The target is a recombinase zinc beta ribbon domain-containing protein from an Actinomycetota bacterium.

Target sequence: MNRNYMELKLKKLTSHLARLVYGGNYIRGNAVTMKRVCGNPRCRCATQDKKHISLYLCRKQQGKTTMTYVPARLEEDIQKKIANYHRIKDMLEKVSELNYKDLKLSKDTKENV

Starting antibody Fv, with VH and VL each numbered sequentially: VH: EVQLVQSGAEVKKPGSSVKVSCKASGGIFSSLAFSWVRQAPGQGLEWMGGIDPKEGETNYAQKFQGRVTITADESTSTAYMELSSLRSEDTAVYYCARKDFSYGAFDIWGQGTLVTVSS VL: NFMLTQPHSVSESPGKTVTISCTRSSGDNDDFLVYWYQQRPGSAPTTVIYRNNNRASGVPDRFSGSIDSSSNSASLTISGLKTEDEADYYCQSNDLIEDIAVFGGGTKLTVL

Predicted complex (target, then binder):
Amino acid sequence: MNRNYMELKLKKLTSHLARLVYGGNYIRGNAVTMKRVCGNPRCRCATQDKKHISLYLCRKQQGKTTMTYVPARLEEDIQKKIANYHRIKDMLEKVSELNYKDLKLSKDTKENV
Amino acid sequence: EVQLVQSGAEVKKPGSSVKVSCKASGGIFSSLAFSWVRQAPGQGLEWMGGIDPKEGETNYAQKFQGRVTITADESTSTAYMELSSLRSEDTAVYYCARKDFSYGAFDIWGQGTLVTVSS
Amino acid sequence: NFMLTQPHSVSESPGKTVTISCTRSSGDNDDFLVYWYQQRPGSAPTTVIYRNNNRASGVPDRFSGSIDSSSNSASLTISGLKTEDEADYYCQSNDLIEDIAVFGGGTKLTVL
Repeated sequence: MNRNYMELKLKKLTSHLARLVYGGNYIRGNAVTMKRVCGNPRCRCATQDKKHISLYLCRKQQGKTTMTYVPARLEEDIQKKIANYHRIKDMLEKVSELNYKDLKLSKDTKENV
Repeated sequence: EVQLVQSGAEVKKPGSSVKVSCKASGGIFSSLAFSWVRQAPGQGLEWMGGIDPKEGETNYAQKFQGRVTITADESTSTAYMELSSLRSEDTAVYYCARKDFSYGAFDIWGQGTLVTVSS
Repeated sequence: NFMLTQPHSVSESPGKTVTISCTRSSGDNDDFLVYWYQQRPGSAPTTVIYRNNNRASGVPDRFSGSIDSSSNSASLTISGLKTEDEADYYCQSNDLIEDIAVFGGGTKLTVL
């Protein structure tokens, strides 16, 4: 991989990353689904053994796991935010890897005269 | 939860094209990244390419560059893979798979689509 | 681009331990991130291990993954082998910069 290619790739990545970060539409965590029974004794989930499928935001902080219930009206928004957070993380890793490869190339050039 | 349902088996002649569909249900289509992976009879898994529907970005394995086209239609929650200039060695089961951004794995797979290329 | 090499087949008796290797042909020692999949005949693959050593949901504790960055290798270890573990196993990694996925050739596990 040559330096011109890496420079072009880095510019595209950082531009894209900037748009995602400036958008502010991200949240750290994972989407988890669980089947549960609601508190209404007349609901089908309680009377017909048809549990509700519910979305939770699962987060870990300092070894503690928290599960936050996500109402159905917010599910789409929360899933998009989760996906964007992981896209940002992946792009940060790519930027870091490109800069690391540039460091390796810079060392080899100096050693070769 | 998220399910991927693929189009049915196809029999094709050499030199023709095939387009396989993969319909996603139970999730947010634009929050997913999709890949196509094929498996020839008695052979291993071979990644062909993928798409991020939100960004519209595609990437392809070098082996398939120029012959494969991957697209997505958010309005129908469907991803497509089209392979052109078919040869007998393209006979395989073609899988679509979702990449979970949180885990980074292909964690949901379609049932597979058998494409048979024969004269 | 790189390749992932796995043994073609491995076999071991029930109750024993087997290790399946996955070796990357090239790459920096500190960027090897590996996923493992199980495939039974006639079925789509399922995830066993993600990000080197994390078990997927529902995967028994007897499955574990490890990585040796100094040798560009990863391992899937299955202890307490059961006949139900008989399947094909694939390792997979990504070329992060080119945004491509690479699968190993697969390993057929036979439980004798």

All structures and binding effects described here are computed predictions, and only experiments could confirm them.

## Step 1: VH Phe101 to Leu

In CDR-H3, VH Phe101 rests against target Arg87. Changing it to Leu leaves the design level in the prediction with the starting sequence, which stays as the template, the best design so far and the base for the next edit. Leu lies against target Ala83 instead, so one modest contact probably substitutes for another.

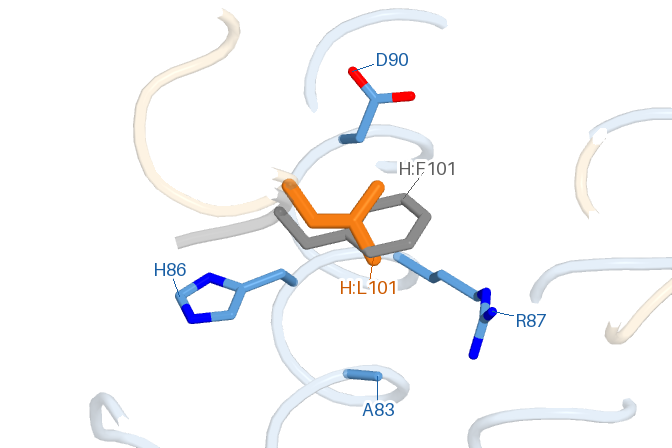
VH Phe101 (gray) to Leu (orange), with target Ala83, His86, Arg87 and Asp90 in blue. Here and below, any dashes link polar atoms that lie close in one sampled model; the discussion ignores those that don't recur across predictions.

## Step 2: VL Ile97 to Phe

VL Ile97 in CDR-L3 nestles among target Met1, Lys9, Glu97, Leu98 and Lys101, and its backbone hydrogen-bonds to Lys9. With Phe here, the design comes out behind in the prediction, and Ile stays. The variant cannot be placed reliably on the target, so its contacts are unknown. A large, rigid ring may be hard to fit among these neighbors.

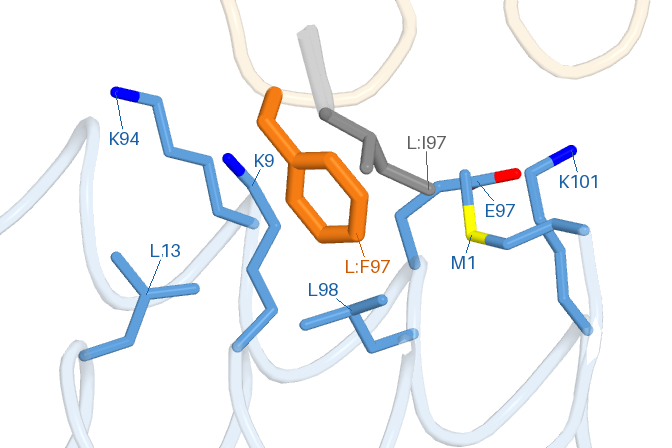
VL Ile97 to Phe, overlaid on the template's pose, with target residues including Met1, Lys9, Glu97 and Leu98.

## Step 3: VH Asp52 to Glu

VH Asp52 in CDR-H2 forms a salt bridge with target Arg87, and Glu offers the same charge on a longer side chain. The prediction puts this variant behind the template, so the edit is dropped. No dependable pose emerges to explain the result, but the salt bridge may require the shorter reach of Asp.

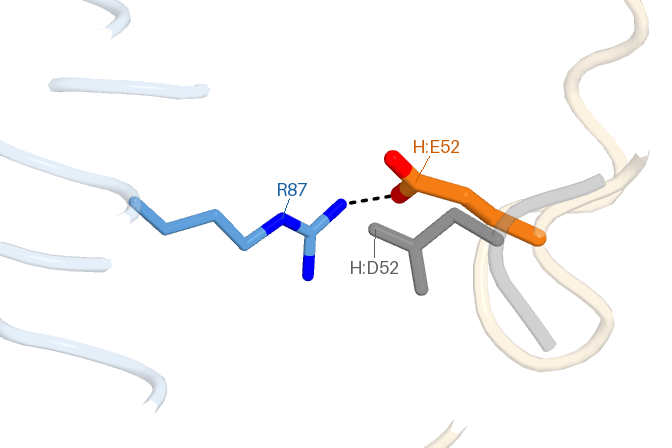
VH Asp52 to Glu, beside target Arg87.

## Step 4: VL Asp31 to Gly

In CDR-L1, VL Asp31 sits close to another negative charge, target Glu97. Replacing it with Gly makes no clear difference in the prediction, and the template is unchanged. Gly has no lasting contact with the target. The repulsion may be weak to begin with, or added loop flexibility may offset its removal.

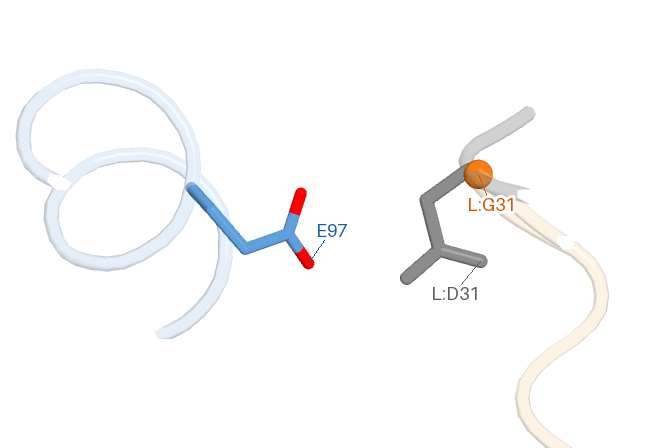
VL Asp31 to Gly, near target Glu97.

## Step 5: VH Ser31 to Ile

VH Ser31 in CDR-H1 only grazes target Gln79, Lys80, Ala83 and Arg87. The Ile variant comes out ahead in the prediction and becomes the template.

Ile settles against Gln79, Lys80 and Ala83 on a target helix. Its larger, nonpolar side chain probably fills space that Ser leaves open. Even polar residues such as Gln and Lys have hydrocarbon stretches that can support this kind of packing.

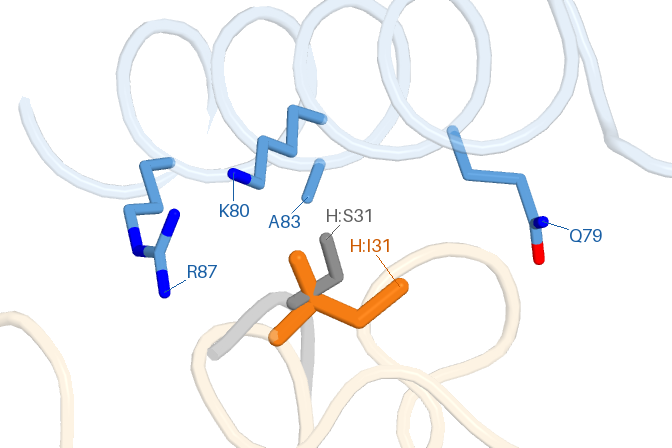
VH Ser31 to Ile, with target Gln79, Lys80, Ala83 and Arg87.

## Step 6: VH Glu55 to Phe

VH Glu55 in CDR-H2 touches target His16 and hydrogen-bonds to it. Swapping it for Phe moves the design ahead in the prediction, and the edit is carried forward.

The ring lies against target His16, Arg19, Leu20 and Met91. Nearby, VH Lys54 now touches target Leu20, and VH Glu57 takes up a hydrogen bond to target His16. Covering the hydrophobic patch around Leu20 and Met91 likely accounts for the gain, especially as His16 still has a polar partner.

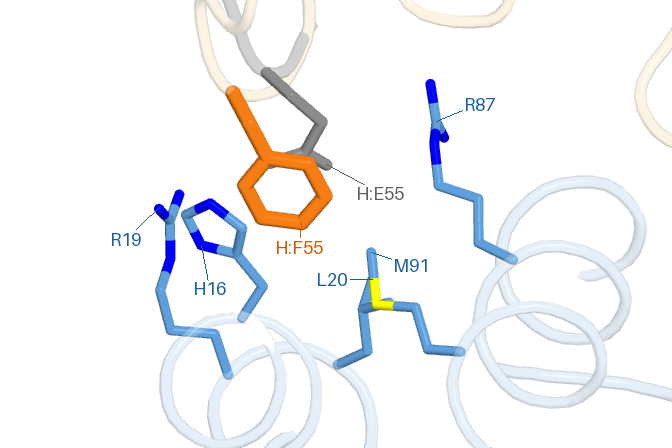
VH Glu55 to Phe, with target His16, Arg19, Leu20, Arg87 and Met91.

## Step 7: VH Leu32 to Tyr

VH Leu32 in CDR-H1 has no consistent contact with the target. With Tyr in its place, the design comes out ahead in the prediction and becomes the new template. Tyr only brushes target Arg87, so direct contacts do not explain the gain. One possibility is that it helps support the shape of the loop.

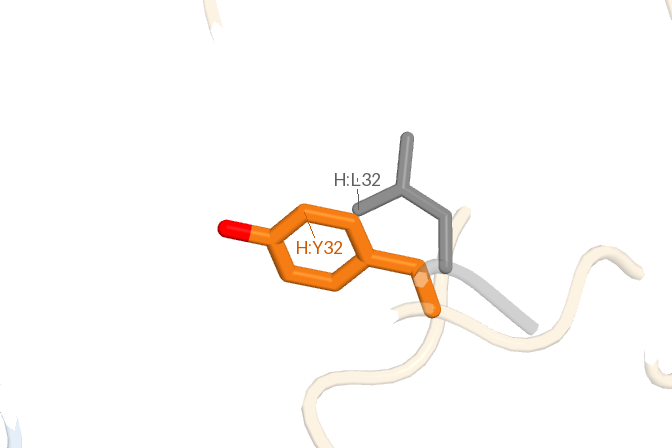
VH Leu32 to Tyr, with no target residue near enough to be shown.

## Step 8: VL Ile97 to Leu

In the current template, VL Ile97 contacts target Met1, Glu97 and Leu98, with its backbone hydrogen-bonded to Lys9. Its isomer Leu finishes about even in the prediction and is not adopted.

Leu preserves all these contacts, which suggests that the site tolerates different branching. Elsewhere, VL Asp99 gains a salt bridge with target Lys9, while VL Asp28 loses its bridge to target Lys104.

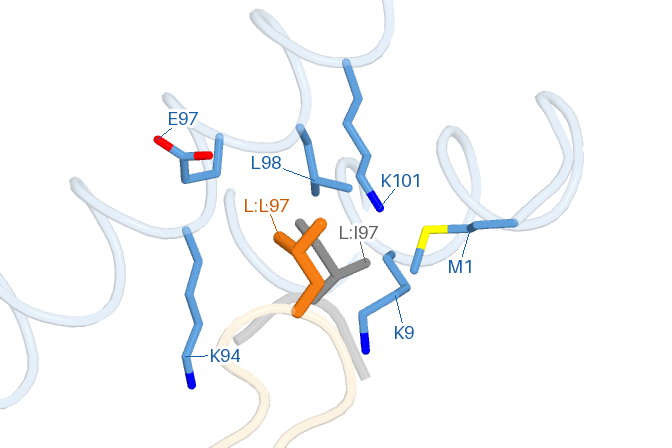
VL Ile97 to Leu, among target residues including Met1, Lys9, Glu97 and Leu98.

## Step 9: VH Ser102 to Pro

VH Ser102 in CDR-H3 hydrogen-bonds to Asn30, on a target strand, and leans on target His86. The Pro variant falls behind in the prediction, so Ser is retained.

Pro still touches His86 but loses the hydrogen bond. That loss is a likely cause, perhaps together with the constraint Pro places on the backbone. The salt bridge from VL Asp28 to target Lys104 also disappears, although it does so in step 8 without an evident net cost.

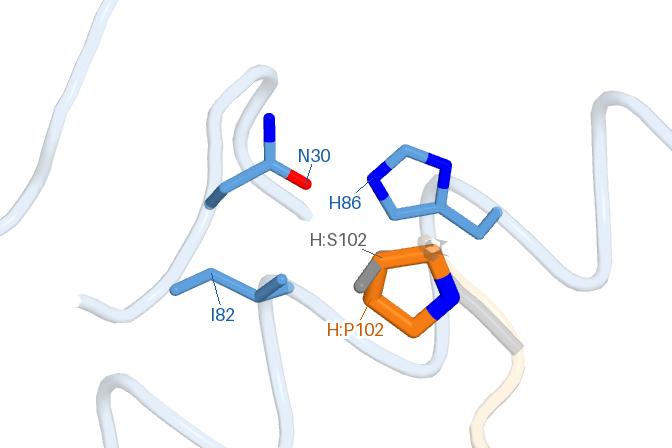
VH Ser102 to Pro, with target Asn30, Ile82 and His86.

## Step 10: VH Lys54 to Glu

VH Lys54 in CDR-H2 lies against target Leu20 and Arg87, and Glu reverses its charge. The predicted result is roughly a tie, and the template keeps Lys.

Glu stays against Arg87 and forms a salt bridge with target Arg19, but leaves Leu20. VH Tyr103 gains a hydrogen bond to the backbone of target Ala31, while VL Leu96 loses contact with target Glu97. These changes may cancel out.

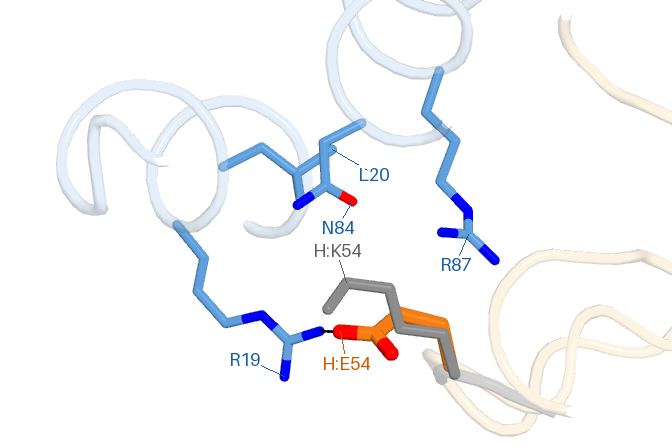
VH Lys54 to Glu, with target Arg19, Leu20, Asn84 and Arg87.

## Step 11: VH Phe101 to Tyr

VH Phe101 still rests on target Arg87, and Tyr adds a hydroxyl to its ring. The variant is neither ahead nor behind in the prediction, so Phe remains. Tyr makes the same contact, and its hydroxyl appears to find no partner on the target.

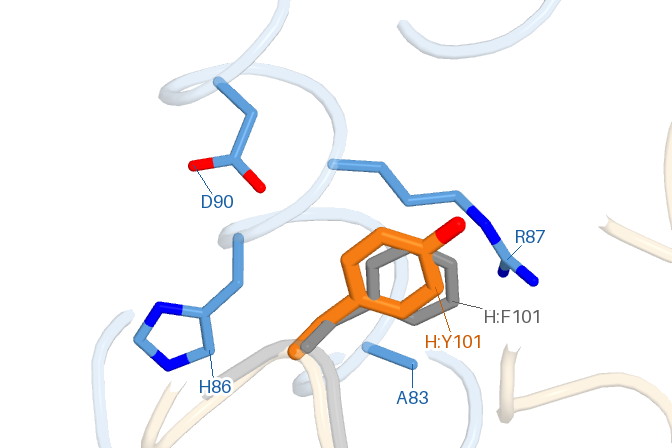
VH Phe101 to Tyr, with target Ala83, His86, Arg87 and Asp90.

## Step 12: VH Phe55 to Trp

VH Phe55 covers target His16, Arg19, Leu20 and Met91. Enlarging it to Trp gives a design on a par with the template in the prediction, and the edit is set aside. Trp touches the same residues, suggesting that Phe already covers the useful part of the patch.

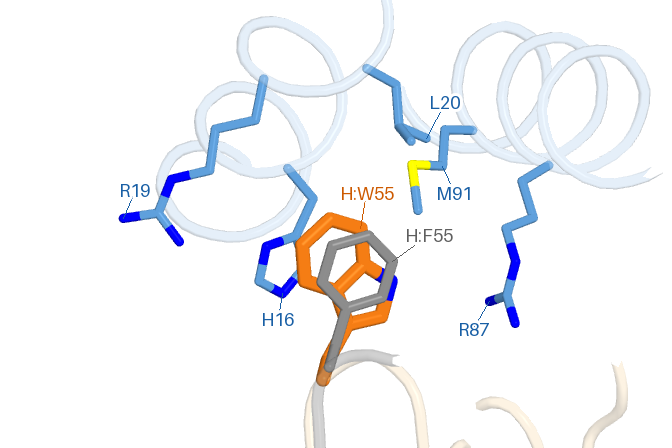
VH Phe55 to Trp, with target His16, Arg19, Leu20, Arg87 and Met91.

## Step 13: VL Asp99 to Thr

VL Asp99 in CDR-L3 forms a salt bridge with target Lys94. Uncharged Thr comes out level in the prediction, leaving the template as it is. Thr hydrogen-bonds to Lys94, and VL Ile97 also comes to rest against that lysine. Together, these contacts may make up for the lost charge pair.

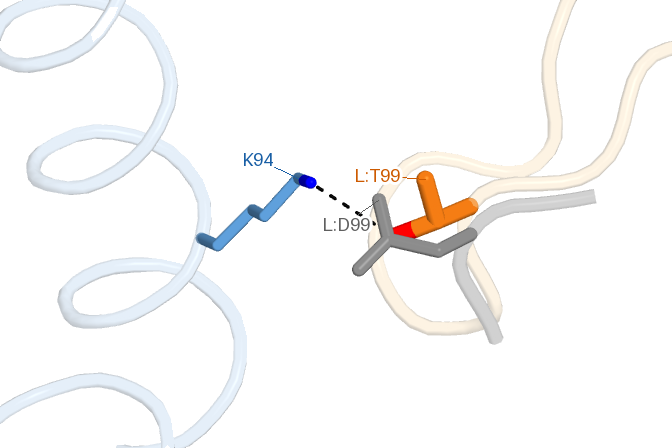
VL Asp99 to Thr, beside target Lys94.

## Step 14: VL Ile97 to Lys

This edit puts a positive charge where VL Ile97 meets target Met1, Glu97 and Leu98 and hydrogen-bonds through its backbone to Lys9. The prediction shows little change, and Ile is kept.

The new Lys retains the backbone bond and lies along target Glu97 and Lys101, giving up Met1 and Leu98. VH Glu57 loses a salt bridge with target Lys12, and VL Glu98 loses a hydrogen bond to target Tyr5. The contacts do not show why these losses cost so little, though a flexible side chain may fit where a Phe ring does not.

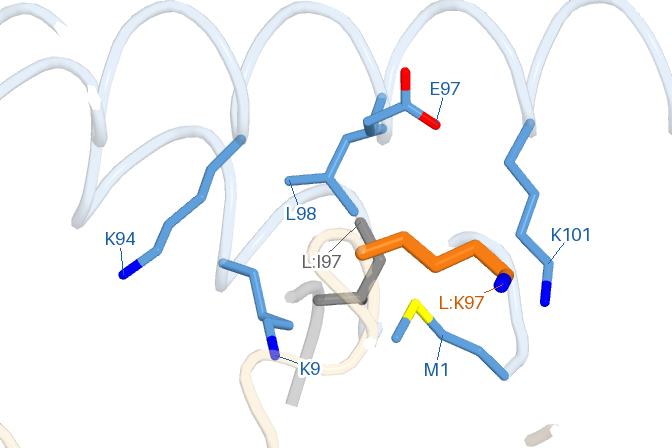
VL Ile97 to Lys, among target residues including Met1, Lys9, Glu97 and Lys101.

## The resulting design

The best design combines VH Ser31 to Ile, VH Leu32 to Tyr and VH Glu55 to Phe. It comes out far ahead of the start in the prediction, and its interface is modelled with moderate confidence.

Final sequence: VH: EVQLVQSGAEVKKPGSSVKVSCKASGGIFSIYAFSWVRQAPGQGLEWMGGIDPKFGETNYAQKFQGRVTITADESTSTAYMELSSLRSEDTAVYYCARKDFSYGAFDIWGQGTLVTVSS VL: NFMLTQPHSVSESPGKTVTISCTRSSGDNDDFLVYWYQQRPGSAPTTVIYRNNNRASGVPDRFSGSIDSSSNSASLTISGLKTEDEADYYCQSNDLIEDIAVFGGGTKLTVL

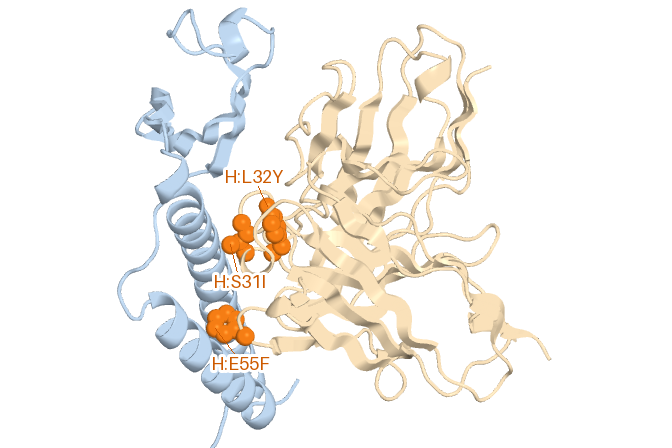
The final complex, with the target in pale blue, the binder in pale orange and the side chains that differ from the start as orange spheres.

## What this target wants from a binder

The predictions favor nonpolar packing against the target's helices. That means Ile at VH 31 against target Gln79, Lys80 and Ala83, and Phe or Trp at VH 55 over the patch around target Leu20 and Met91. They also favor Tyr over Leu at VH 32, for reasons the contacts leave unclear.

Among polar contacts, they favor keeping VH Asp52 paired with target Arg87 and VH Ser102 hydrogen-bonded to target Asn30. CDR-L3 holds the region around target Lys9, Lys94 and Glu97, where Ile, Leu and Lys serve about equally at VL 97, as do Asp and Thr at VL 99. VH 101 accepts Phe, Tyr or Leu, and the charge changes at VH 54 and VL 31 bring no predicted gain. On this computed evidence, the choices to avoid are the longer Glu at VH 52, Pro at VH 102 and the bulky Phe at VL 97.